Client: The target is superoxide dismutase [Cu-Zn] 2 from Aquifex aeolicus.

Target sequence: QDLKAHAELINTEGEVIGKAELIETNSGVLIKLNAKGLPPNAELAFHIHERGECKPPTFKSAKGHFNPYGKKHGLLNPEGPHAGDMPNIYTDDKGNVRVQVLNPFVTLKKGEKNSLFKEGGTALVIHSGPDDYKSDPAGNAGKRIACGVIR

Starting minibinder: MSDERVRRAYAALARSASASASSPAASERRIEVPGGTVRERRAGGFVTIVFRSRSGDLVQIPLIVPSGEVREEQIALLDPDEAELLREVLR

Modelled complex:
């Protein structure tokens, strides 16, 4: 089945800066992100958050990381990761990013514990700094600088 | 069902994270290719491929692969150019 979703990412001023396409696969969800207007030459955390709401400027409306299995934060944390944890993304010298990430811990199938289409929705969030891959609850990633509701 | 797949993925990832105790970043290599350079970084159960073209453009493929092994079935999911890049790196 060809389940898909998309997200339109906005910055802290509410301006659209990018888009993501999400595709269900047998190996997880493939997330294709293209964005601009980010800090140049930066390593930035990129996570799925547990509420599908992106209210600038803080994006606190997206709540915490998507964590249906009750894990700790961190791809390198033996007690983790959150299902929404993903590797850092890198911006070029113009502040652009083009990335394809495969996340095996989530699904677009409705009714599953790890569904991105759960009640309340989910969102993609880019942070101002890198995820350290170990520190609960958020990898010390800094402020939220972009957010897009997954729909 | 996705629950069993996810449970197995968490188990594999935990084993991969423990196995890379010798280095948190595990490994990194640089590969010169026609048109630019590739950096491959492996840590625990994920791998990140970053290609930088001679003009400075970046293409990146961070994959969460709980077993630590990228397989053709995962590569084939990517856009064609990214898949070909990954195949060249993993050769």
């Amino acid at each position: 089945q060809d389940l898909k979703a998309h997200a339109e990412l906005i910055n802290t001023e509410g301006e659209v800066i990018g888009k993501a396409e999400l595709i269900e696969t047998n190996s997880g969800v493939l997330i294709k992100l293209n964005a601009k207007g980010l800090p140049p030459n930066a390593e930035l955390a990129f996570h799925i958050h547990e509420r599908g709401e992106c209210k600038p400027p803080t994006f606190k409306s997206a709540k915490g990381h998507f964590n249906p299995y009750g894990k700790k934060h961190g791809l390198l944390n033996p007690e983790g990761p959150h299902a929404g944890d993903m590797p850092n993304i890198y911006t070029d010298d113009k502040g652009n990013v083009r990335v394809q990430v495969l996340n095996p811990f989530v699904t677009l199938k409705k009714g599953e514990k790890n569904s991105l289409f759960k009640e309340g929705g989910t969102a993609l969030v880019i942070h101002s700094g890198p995820d350290d891959y170990k520190s609960d609850p958020a990898g010390n990633a800094g402020k939220r600088i972009a957010c897009g509701v997954i729909r | 069902m996705s629950d069993e797949r996810v449970r197995r993925a968490y188990a594999a990832l935990a084993r991969s994270a423990s196995a890379s105790a010798s280095s948190p970043a595990a490994s990194e290599r640089r590969i010169e290719v026609p048109g630019g350079t590739v950096r491959e970084r492996r840590a625990g159960g994920f791998v990140t491929i970053v290609f930088r073209s001679r003009s400075g453009d970046l293409v990146q493929i961070p994959l969460i692969v709980p077993s630590g092994e990228v397989r053709e079935e995962q590569i084939a999911l990517l856009d064609p150019d990214e898949a070909e890049l990954l195949r060249e790196v993993l050769r």

Consultant: All structures and binding effects here are computed predictions, not laboratory measurements.

Client: Does the Val6Ile/Glu82Asp variant bind more tightly than our reference, the starting design?

Consultant: No, it is predicted to bind less tightly. In the binder's first helix, Ile6 keeps valine's contacts with target Tyr69 and Phe105. In its third, the shorter Asp82 loses a salt bridge to target Arg98 and a hydrogen bond to Gln100. Neither substitution can be blamed individually.

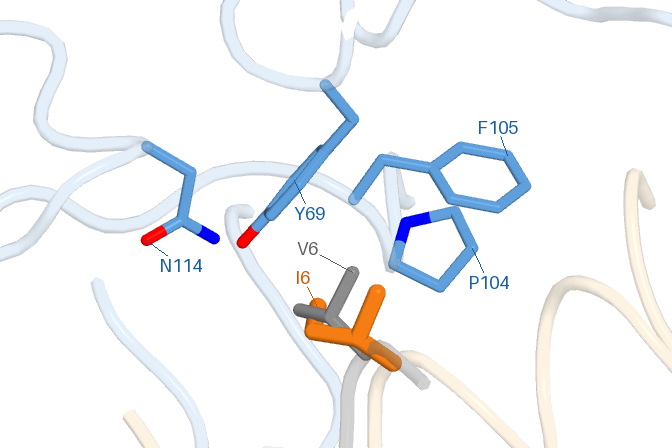
Val6Ile near target Tyr69 and Phe105, with the old side chain gray, the new orange and target residues blue. Only one of the repeated predictions is pictured each time, with dashes for its possible hydrogen bonds; the text goes by what most predictions agree on, which may be fewer bonds.

Client: Does Val6Ile/Ser55Arg/Glu82Asp improve binding, or is it a liability?

Consultant: It's a predicted liability. Binder Ile6 packs as before, and Asp82 now retains its bridge. Loop residue 55, previously free, brings a positive charge near target Arg98, though repulsion isn't established as the cause.

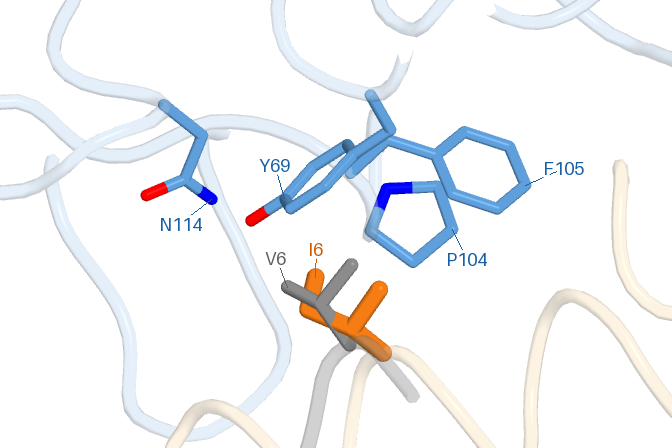
Val6Ile beside target Tyr69, Pro104 and Phe105.

Client: Does Val6Tyr/Gln60Tyr/Pro62Val reduce the binder's hold?

Consultant: Yes, the modelled hold is reduced. Binder Tyr6 additionally reaches target Ala83. On the binder's fourth strand, Tyr60 loses backbone pairing with target Arg98 and Gln100, while Val62 gains pairing with target Gln100 and Leu102. A bulky ring at 60 may fit this strand edge poorly.

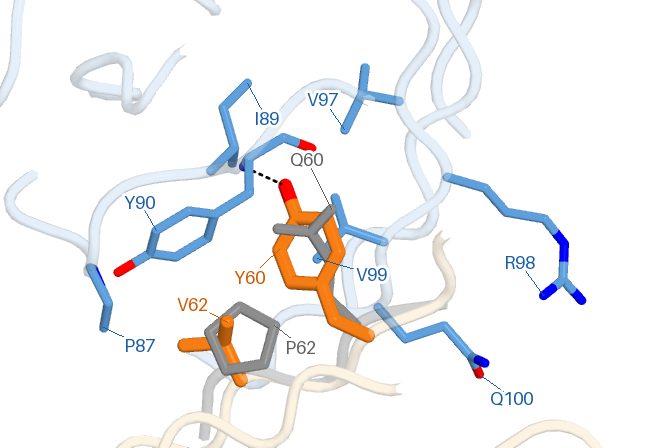
Gln60Tyr/Pro62Val with target Tyr90, Arg98 and Gln100.

Client: How would you classify the effect of Ser2Tyr/Arg5Tyr/Asp79Gln on binding?

Consultant: Greatly decreased, by prediction. The tyrosines turn marginal N-terminal contacts into packing against target Tyr69, Ser27 and Pro104. However, binder loop residue 79 gives up salt bridges to target Lys32 and Arg98 and hydrogen bonds to Gln100, plausibly the larger cost.

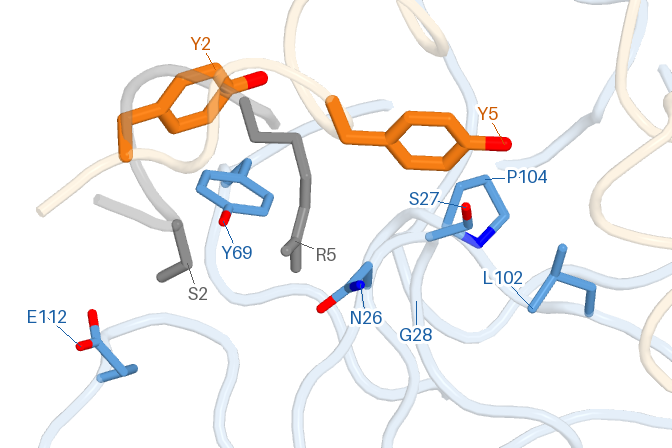
Ser2Tyr/Arg5Tyr with target Ser27, Tyr69 and Pro104.

Client: True or false: Ser2Lys/Arg41Tyr/Gly56Tyr strengthens binding.

Consultant: False; predicted binding gets far weaker. Binder Lys2 gains a salt bridge to target Glu112, but both tyrosines, at already peripheral strand positions, find no lasting partner. Binder Gln60 loses its backbone pairing, suggesting a disturbed sheet.

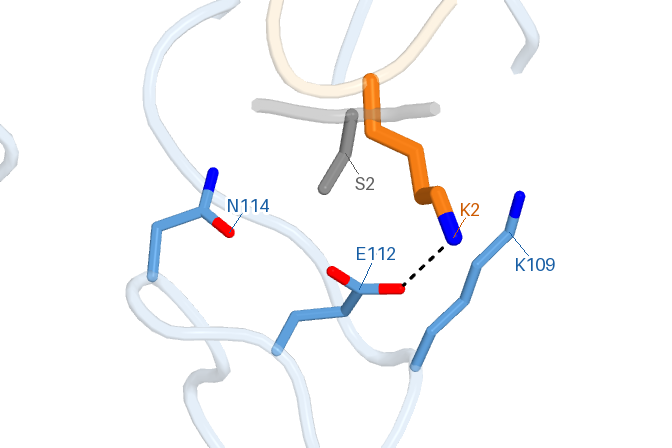
Ser2Lys near target Lys109, Glu112 and Asn114.

Client: Is binding enhanced by Ile64Ser/Pro66Leu/Leu78Thr?

Consultant: No, it is predicted to be sharply diminished. The binder's fourth-strand Ile64 nestles against target Met86, Pro87, Asn103 and Pro104 and pairs with Leu102's backbone. Small, polar serine loses all this, probably leaving a hydrophobic patch uncovered. In the binder's loops, Leu66 still meets target Pro104, and Thr78 adds a hydrogen bond to target Gln100.

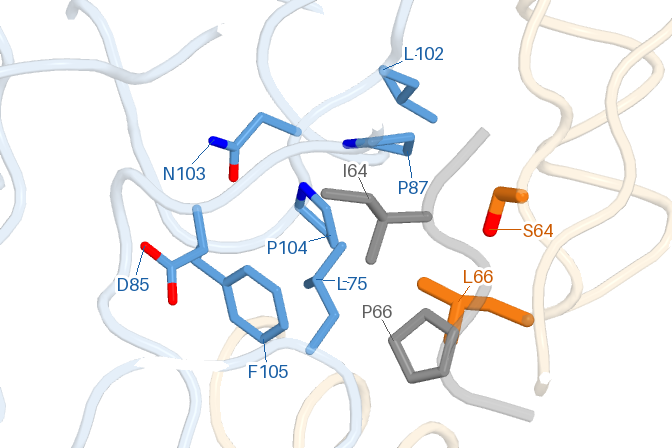
Ile64Ser/Pro66Leu with target Pro87, Leu102 and Pro104.

Client: Does Ser2Lys/Tyr10Leu/Glu82His bind more tightly than the reference?

Consultant: No, less tightly in the prediction. Binder Lys2 bridges to target Glu24 but approaches positive Lys109. In the binder's first helix, Leu10 preserves packing but lacks tyrosine's hydroxyl for bonding to target Pro81's backbone. Binder His82 loses the bridge to target Arg98. Either polar loss could contribute.

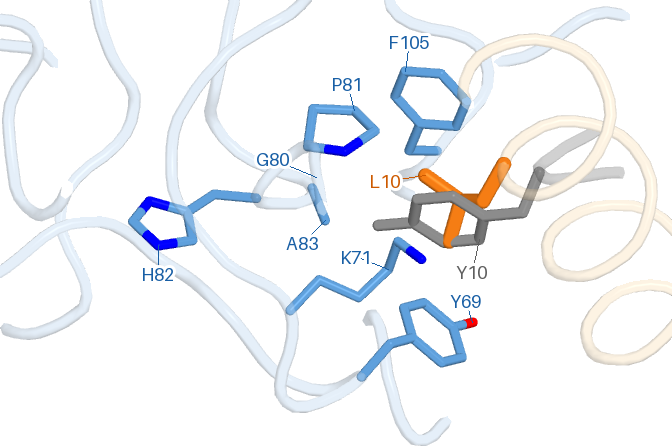
Tyr10Leu among target Tyr69, Lys71, Pro81 and Phe105.

Client: Is Leu13Phe/Leu58Pro/Gln74Glu an improvement or a liability?

Consultant: Neither; it's computed as roughly neutral. The binder's first-helix residue 13 trades target Phe105 for Leu75 and Gly80. Its strand residue 58 loses target Tyr90, while its second-helix residue 74 stays against target Leu102. Gains and losses may cancel.

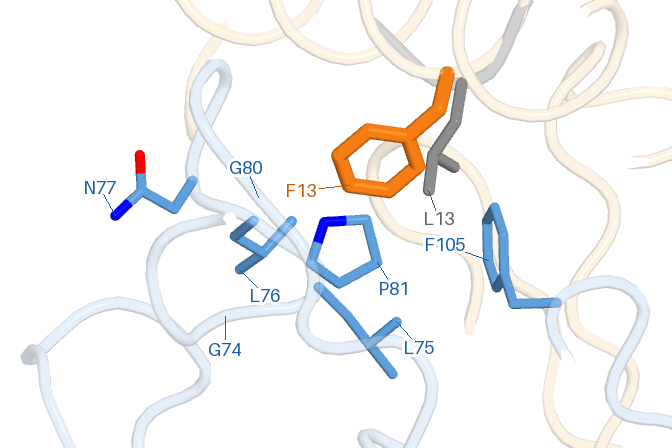
Leu13Phe beside target Leu75, Gly80 and Pro81.

Client: Does Leu13His/Gln60Asn/Glu82Asp loosen the hold?

Consultant: No, the predicted hold becomes firmer, and this variant becomes the reference. Binder His13 leaves target Phe105 and hydrogen-bonds to the backbone of Asn77 and Gly80, which leucine's side chain cannot do. Binder Asn60 preserves glutamine's hydrogen bonds, while Asp82 keeps only its bond to target Gln100. Histidine's fit to that loop is a plausible, unisolated explanation.

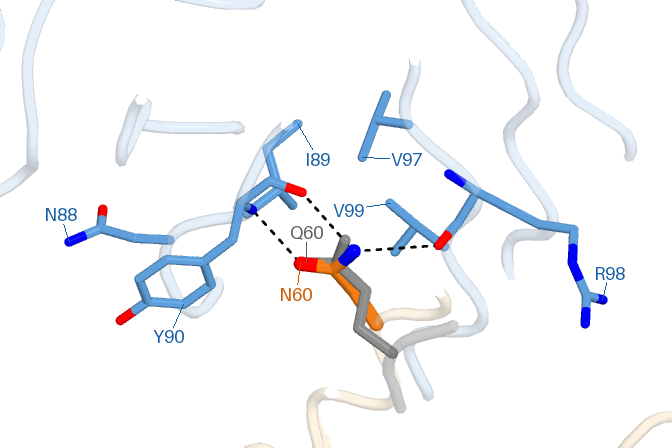
Gln60Asn with target Tyr90, Arg98 and Val99.

Client: Is binding increased, decreased or unchanged with Val6Ile/Ala21Glu/Leu86Ala?

Consultant: About unchanged, as modelled. Binder Ile6 keeps valine's partners, Glu21 on the same helix newly touches target Pro78, and the binder's third-helix position 86 remains outside the interface.

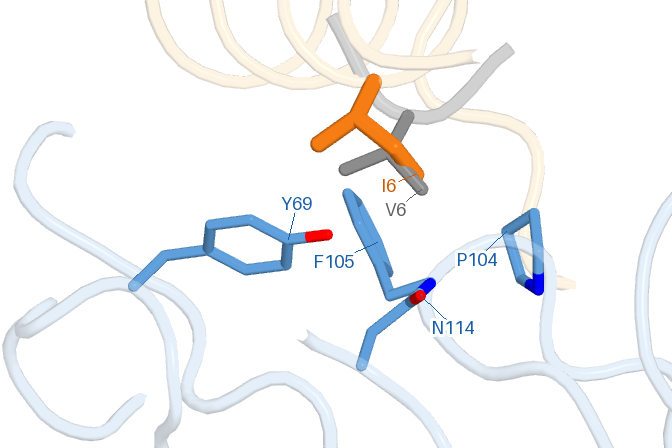
Val6Ile with target Tyr69, Phe105 and Asn114.

Client: True or false: Val59Pro/Asn60Gln strengthens binding.

Consultant: False; expected binding is essentially unchanged. Binder Pro59 only grazes target Arg98, where valine packs, but binder Gln60 retains the strand pairing and the bond to target Tyr90's backbone. Either amide seems acceptable there.

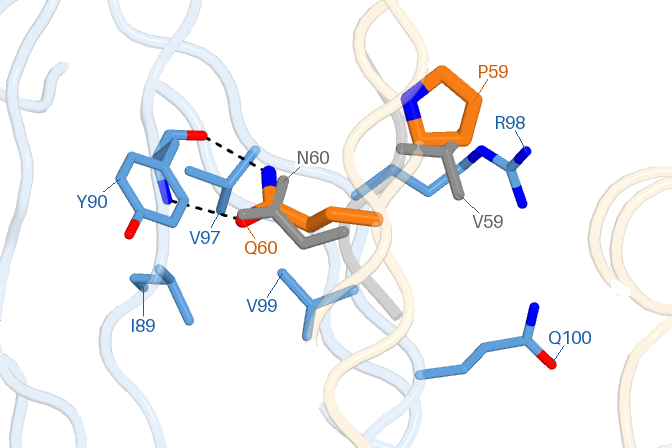
Val59Pro/Asn60Gln beside target Tyr90, Arg98 and Gln100.

Client: Does Val6Ile/Ala9Gln/Ala14Ser enhance binding?

Consultant: Yes, predicted binding is enhanced, and all three first-helix substitutions enter the reference. Binder Ile6 and Gln9 keep their predecessors' contacts, including target Phe105. Binder Ser14 adds a hydrogen bond to the backbone of target Pro78, which alanine scarcely reaches. That hydroxyl may help, although credit belongs to the combination.

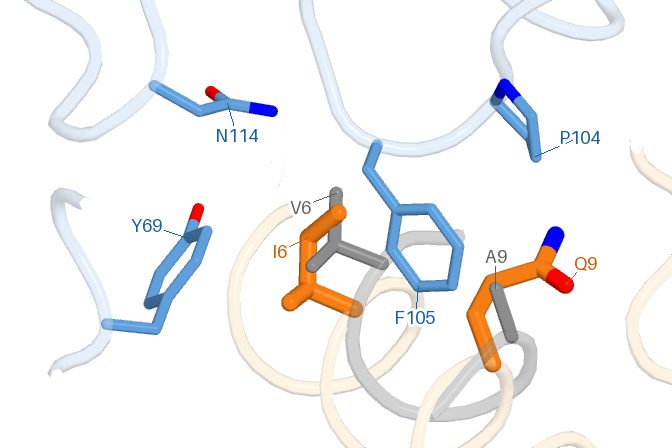
Val6Ile/Ala9Gln near target Tyr69, Pro104 and Phe105.

Client: Does Ser18Ala/Ser20Arg bind more tightly than this reference?

Consultant: No, about as tightly, by prediction. Farther along the binder's first helix, Ala18 settles closer against target Pro78, while Arg20 loses serine's faint contact with target Leu76. Both positions look peripheral.

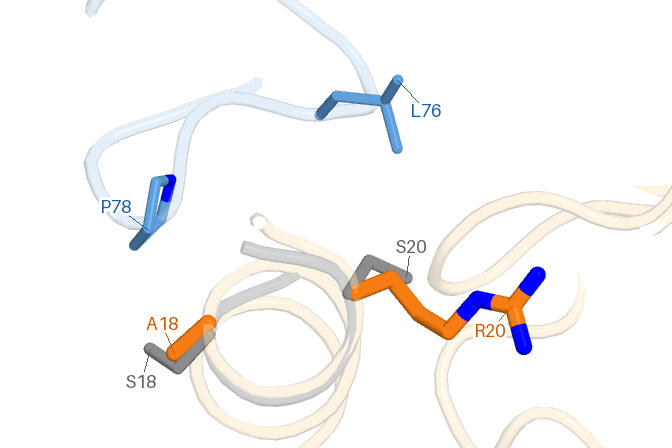
Ser18Ala/Ser20Arg with target Leu76 and Pro78.

Client: Does Tyr10Arg/Glu73Asp help binding, or is it a liability?

Consultant: It's a computed liability. Binder Arg10 abandons tyrosine's contacts with target Tyr69, Lys71, Gly80, Pro81 and Phe105, and neighbouring helix contacts slip too. A flexible cation probably suits this site, beside a lysine, poorly. Binder residue 73 merely brushes target Ser27 either way.

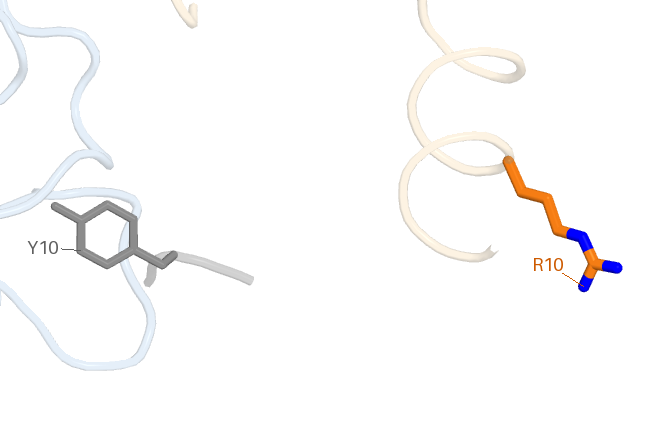
Tyr10Arg, with the old binder laid onto the new pose and no target residues drawn.

Client: Does Ala17Ser/Asn60Gln/Pro62Ala weaken the hold?

Consultant: No, the modelled hold is essentially unaffected. Binder Ser17 exchanges packing against target Leu76 and Pro78 for a hydrogen bond to Leu75's backbone. Binder Gln60 stays paired, while Ala62 loses target Val99 but gains backbone pairing with Gln100. These look like even trades.

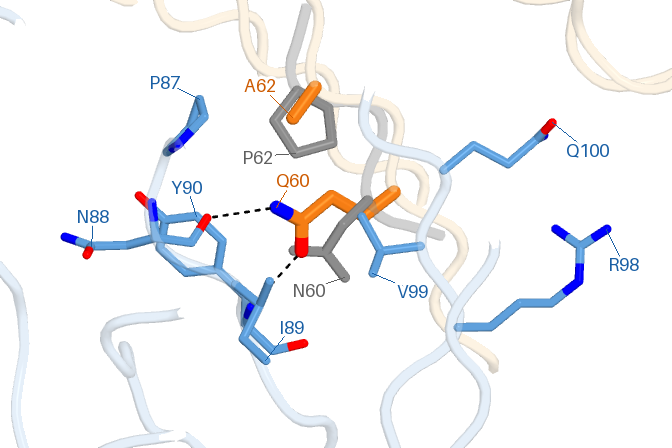
Asn60Gln/Pro62Ala with target Pro87, Tyr90 and Gln100.

Client: How would you classify binding after Ile6Met/Leu63Trp?

Consultant: Decreased, in the prediction. Binder Met6 keeps isoleucine's partners. On the fourth strand, Trp63 replaces a barely engaged leucine, meeting target Val101 and Leu102 and bonding to Gln100's backbone. Some packing disappears elsewhere, but the contacts don't clearly explain the decline.

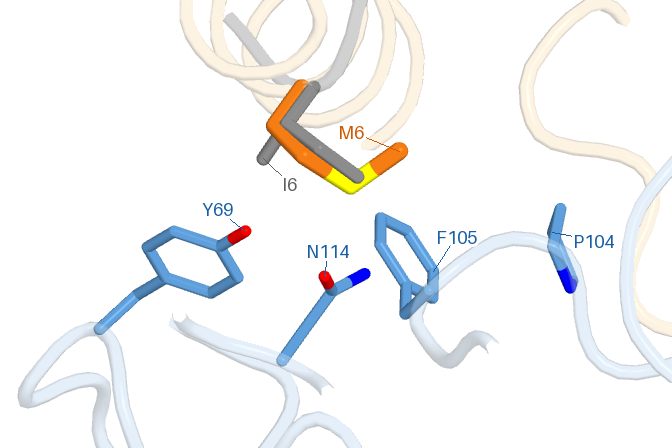
Ile6Met beside target Tyr69 and Phe105.

Client: True or false: His13Leu/Asn60Gln strengthens binding.

Consultant: False; computed binding gets much weaker. Binder Leu13 returns to target Phe105, forfeiting the bonds to Asn77 and Gly80. Binder Gln60 keeps its hydrogen bonds and is tolerated in other variants, so losing histidine is the likelier cause.

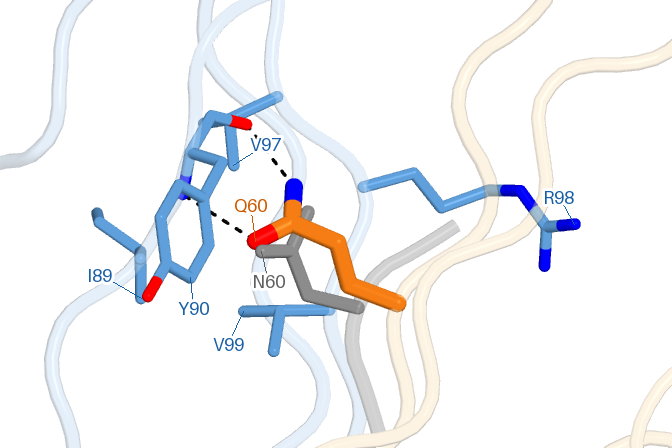
Asn60Gln near target Ile89, Tyr90 and Val99.

Client: Is binding enhanced by Pro62Leu/Leu86Ala?

Consultant: Yes, slightly enhanced in the prediction, so both join the reference. Binder Leu62 keeps proline's packing against target Pro87, Val99 and Val101 and adds backbone pairing with Gln100, plausibly through the backbone NH that proline lacks. Valine and alanine also pair there in variants that don't improve, so that bond is no guarantee. Binder Ala86, like leucine, makes no lasting contact.

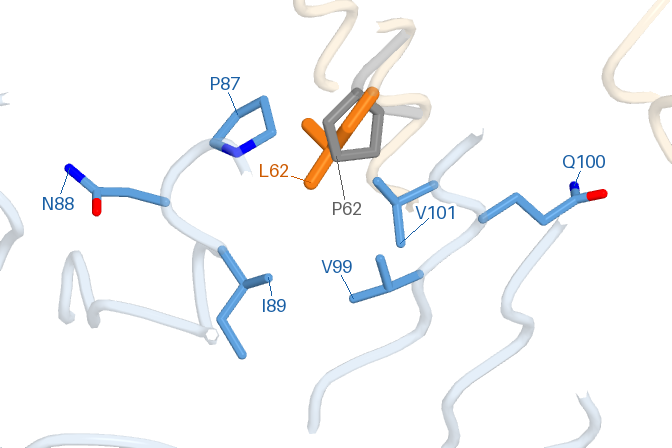
Pro62Leu among target Pro87, Val99, Gln100 and Val101.

Client: Which design is best overall?

Consultant: This last one, with a confidently predicted interface and far better predicted binding than the start. It carries Val6Ile/Ala9Gln/Leu13His/Ala14Ser/Gln60Asn/Pro62Leu/Glu82Asp/Leu86Ala.

Final sequence: MSDERIRRQYAAHSRSASASASSPAASERRIEVPGGTVRERRAGGFVTIVFRSRSGDLVNILLIVPSGEVREEQIALLDPDDAELAREVLR

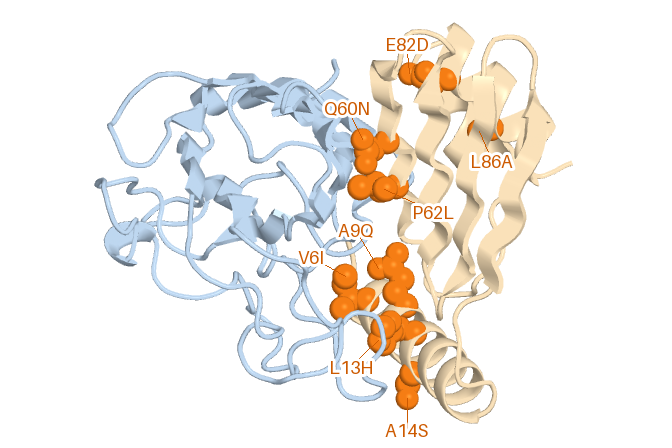
The final complex, target pale blue and binder pale orange, with side chains differing from the start as orange spheres.

Client: What does this target want from a binder?

Consultant: The predictions favor three features, inferred from combined substitutions. First is a helix that packs against target loop residues 75 to 81 and hydrogen-bonds to their backbone, using binder Tyr10's ring and hydroxyl, His13's polar ring and Ser14's hydroxyl.

Second is a strand paired with target Arg98, Gln100 and Leu102, carrying an amide at binder position 60 and aliphatic side chains at 62 and 64. Nearby, binder Phe46, never varied, covers target Leu75, Leu76, Pro87 and Tyr133.

Third is negative charge at binder positions 79 and 82, facing the target's Lys32 and Arg98 patch.

Variants fare worse when they remove those acids, replace binder Tyr10, return 13 to leucine, or put serine at 64 or bulky aromatics at 60 or 63. Extra contacts near the binder's N-terminus are not predicted to compensate.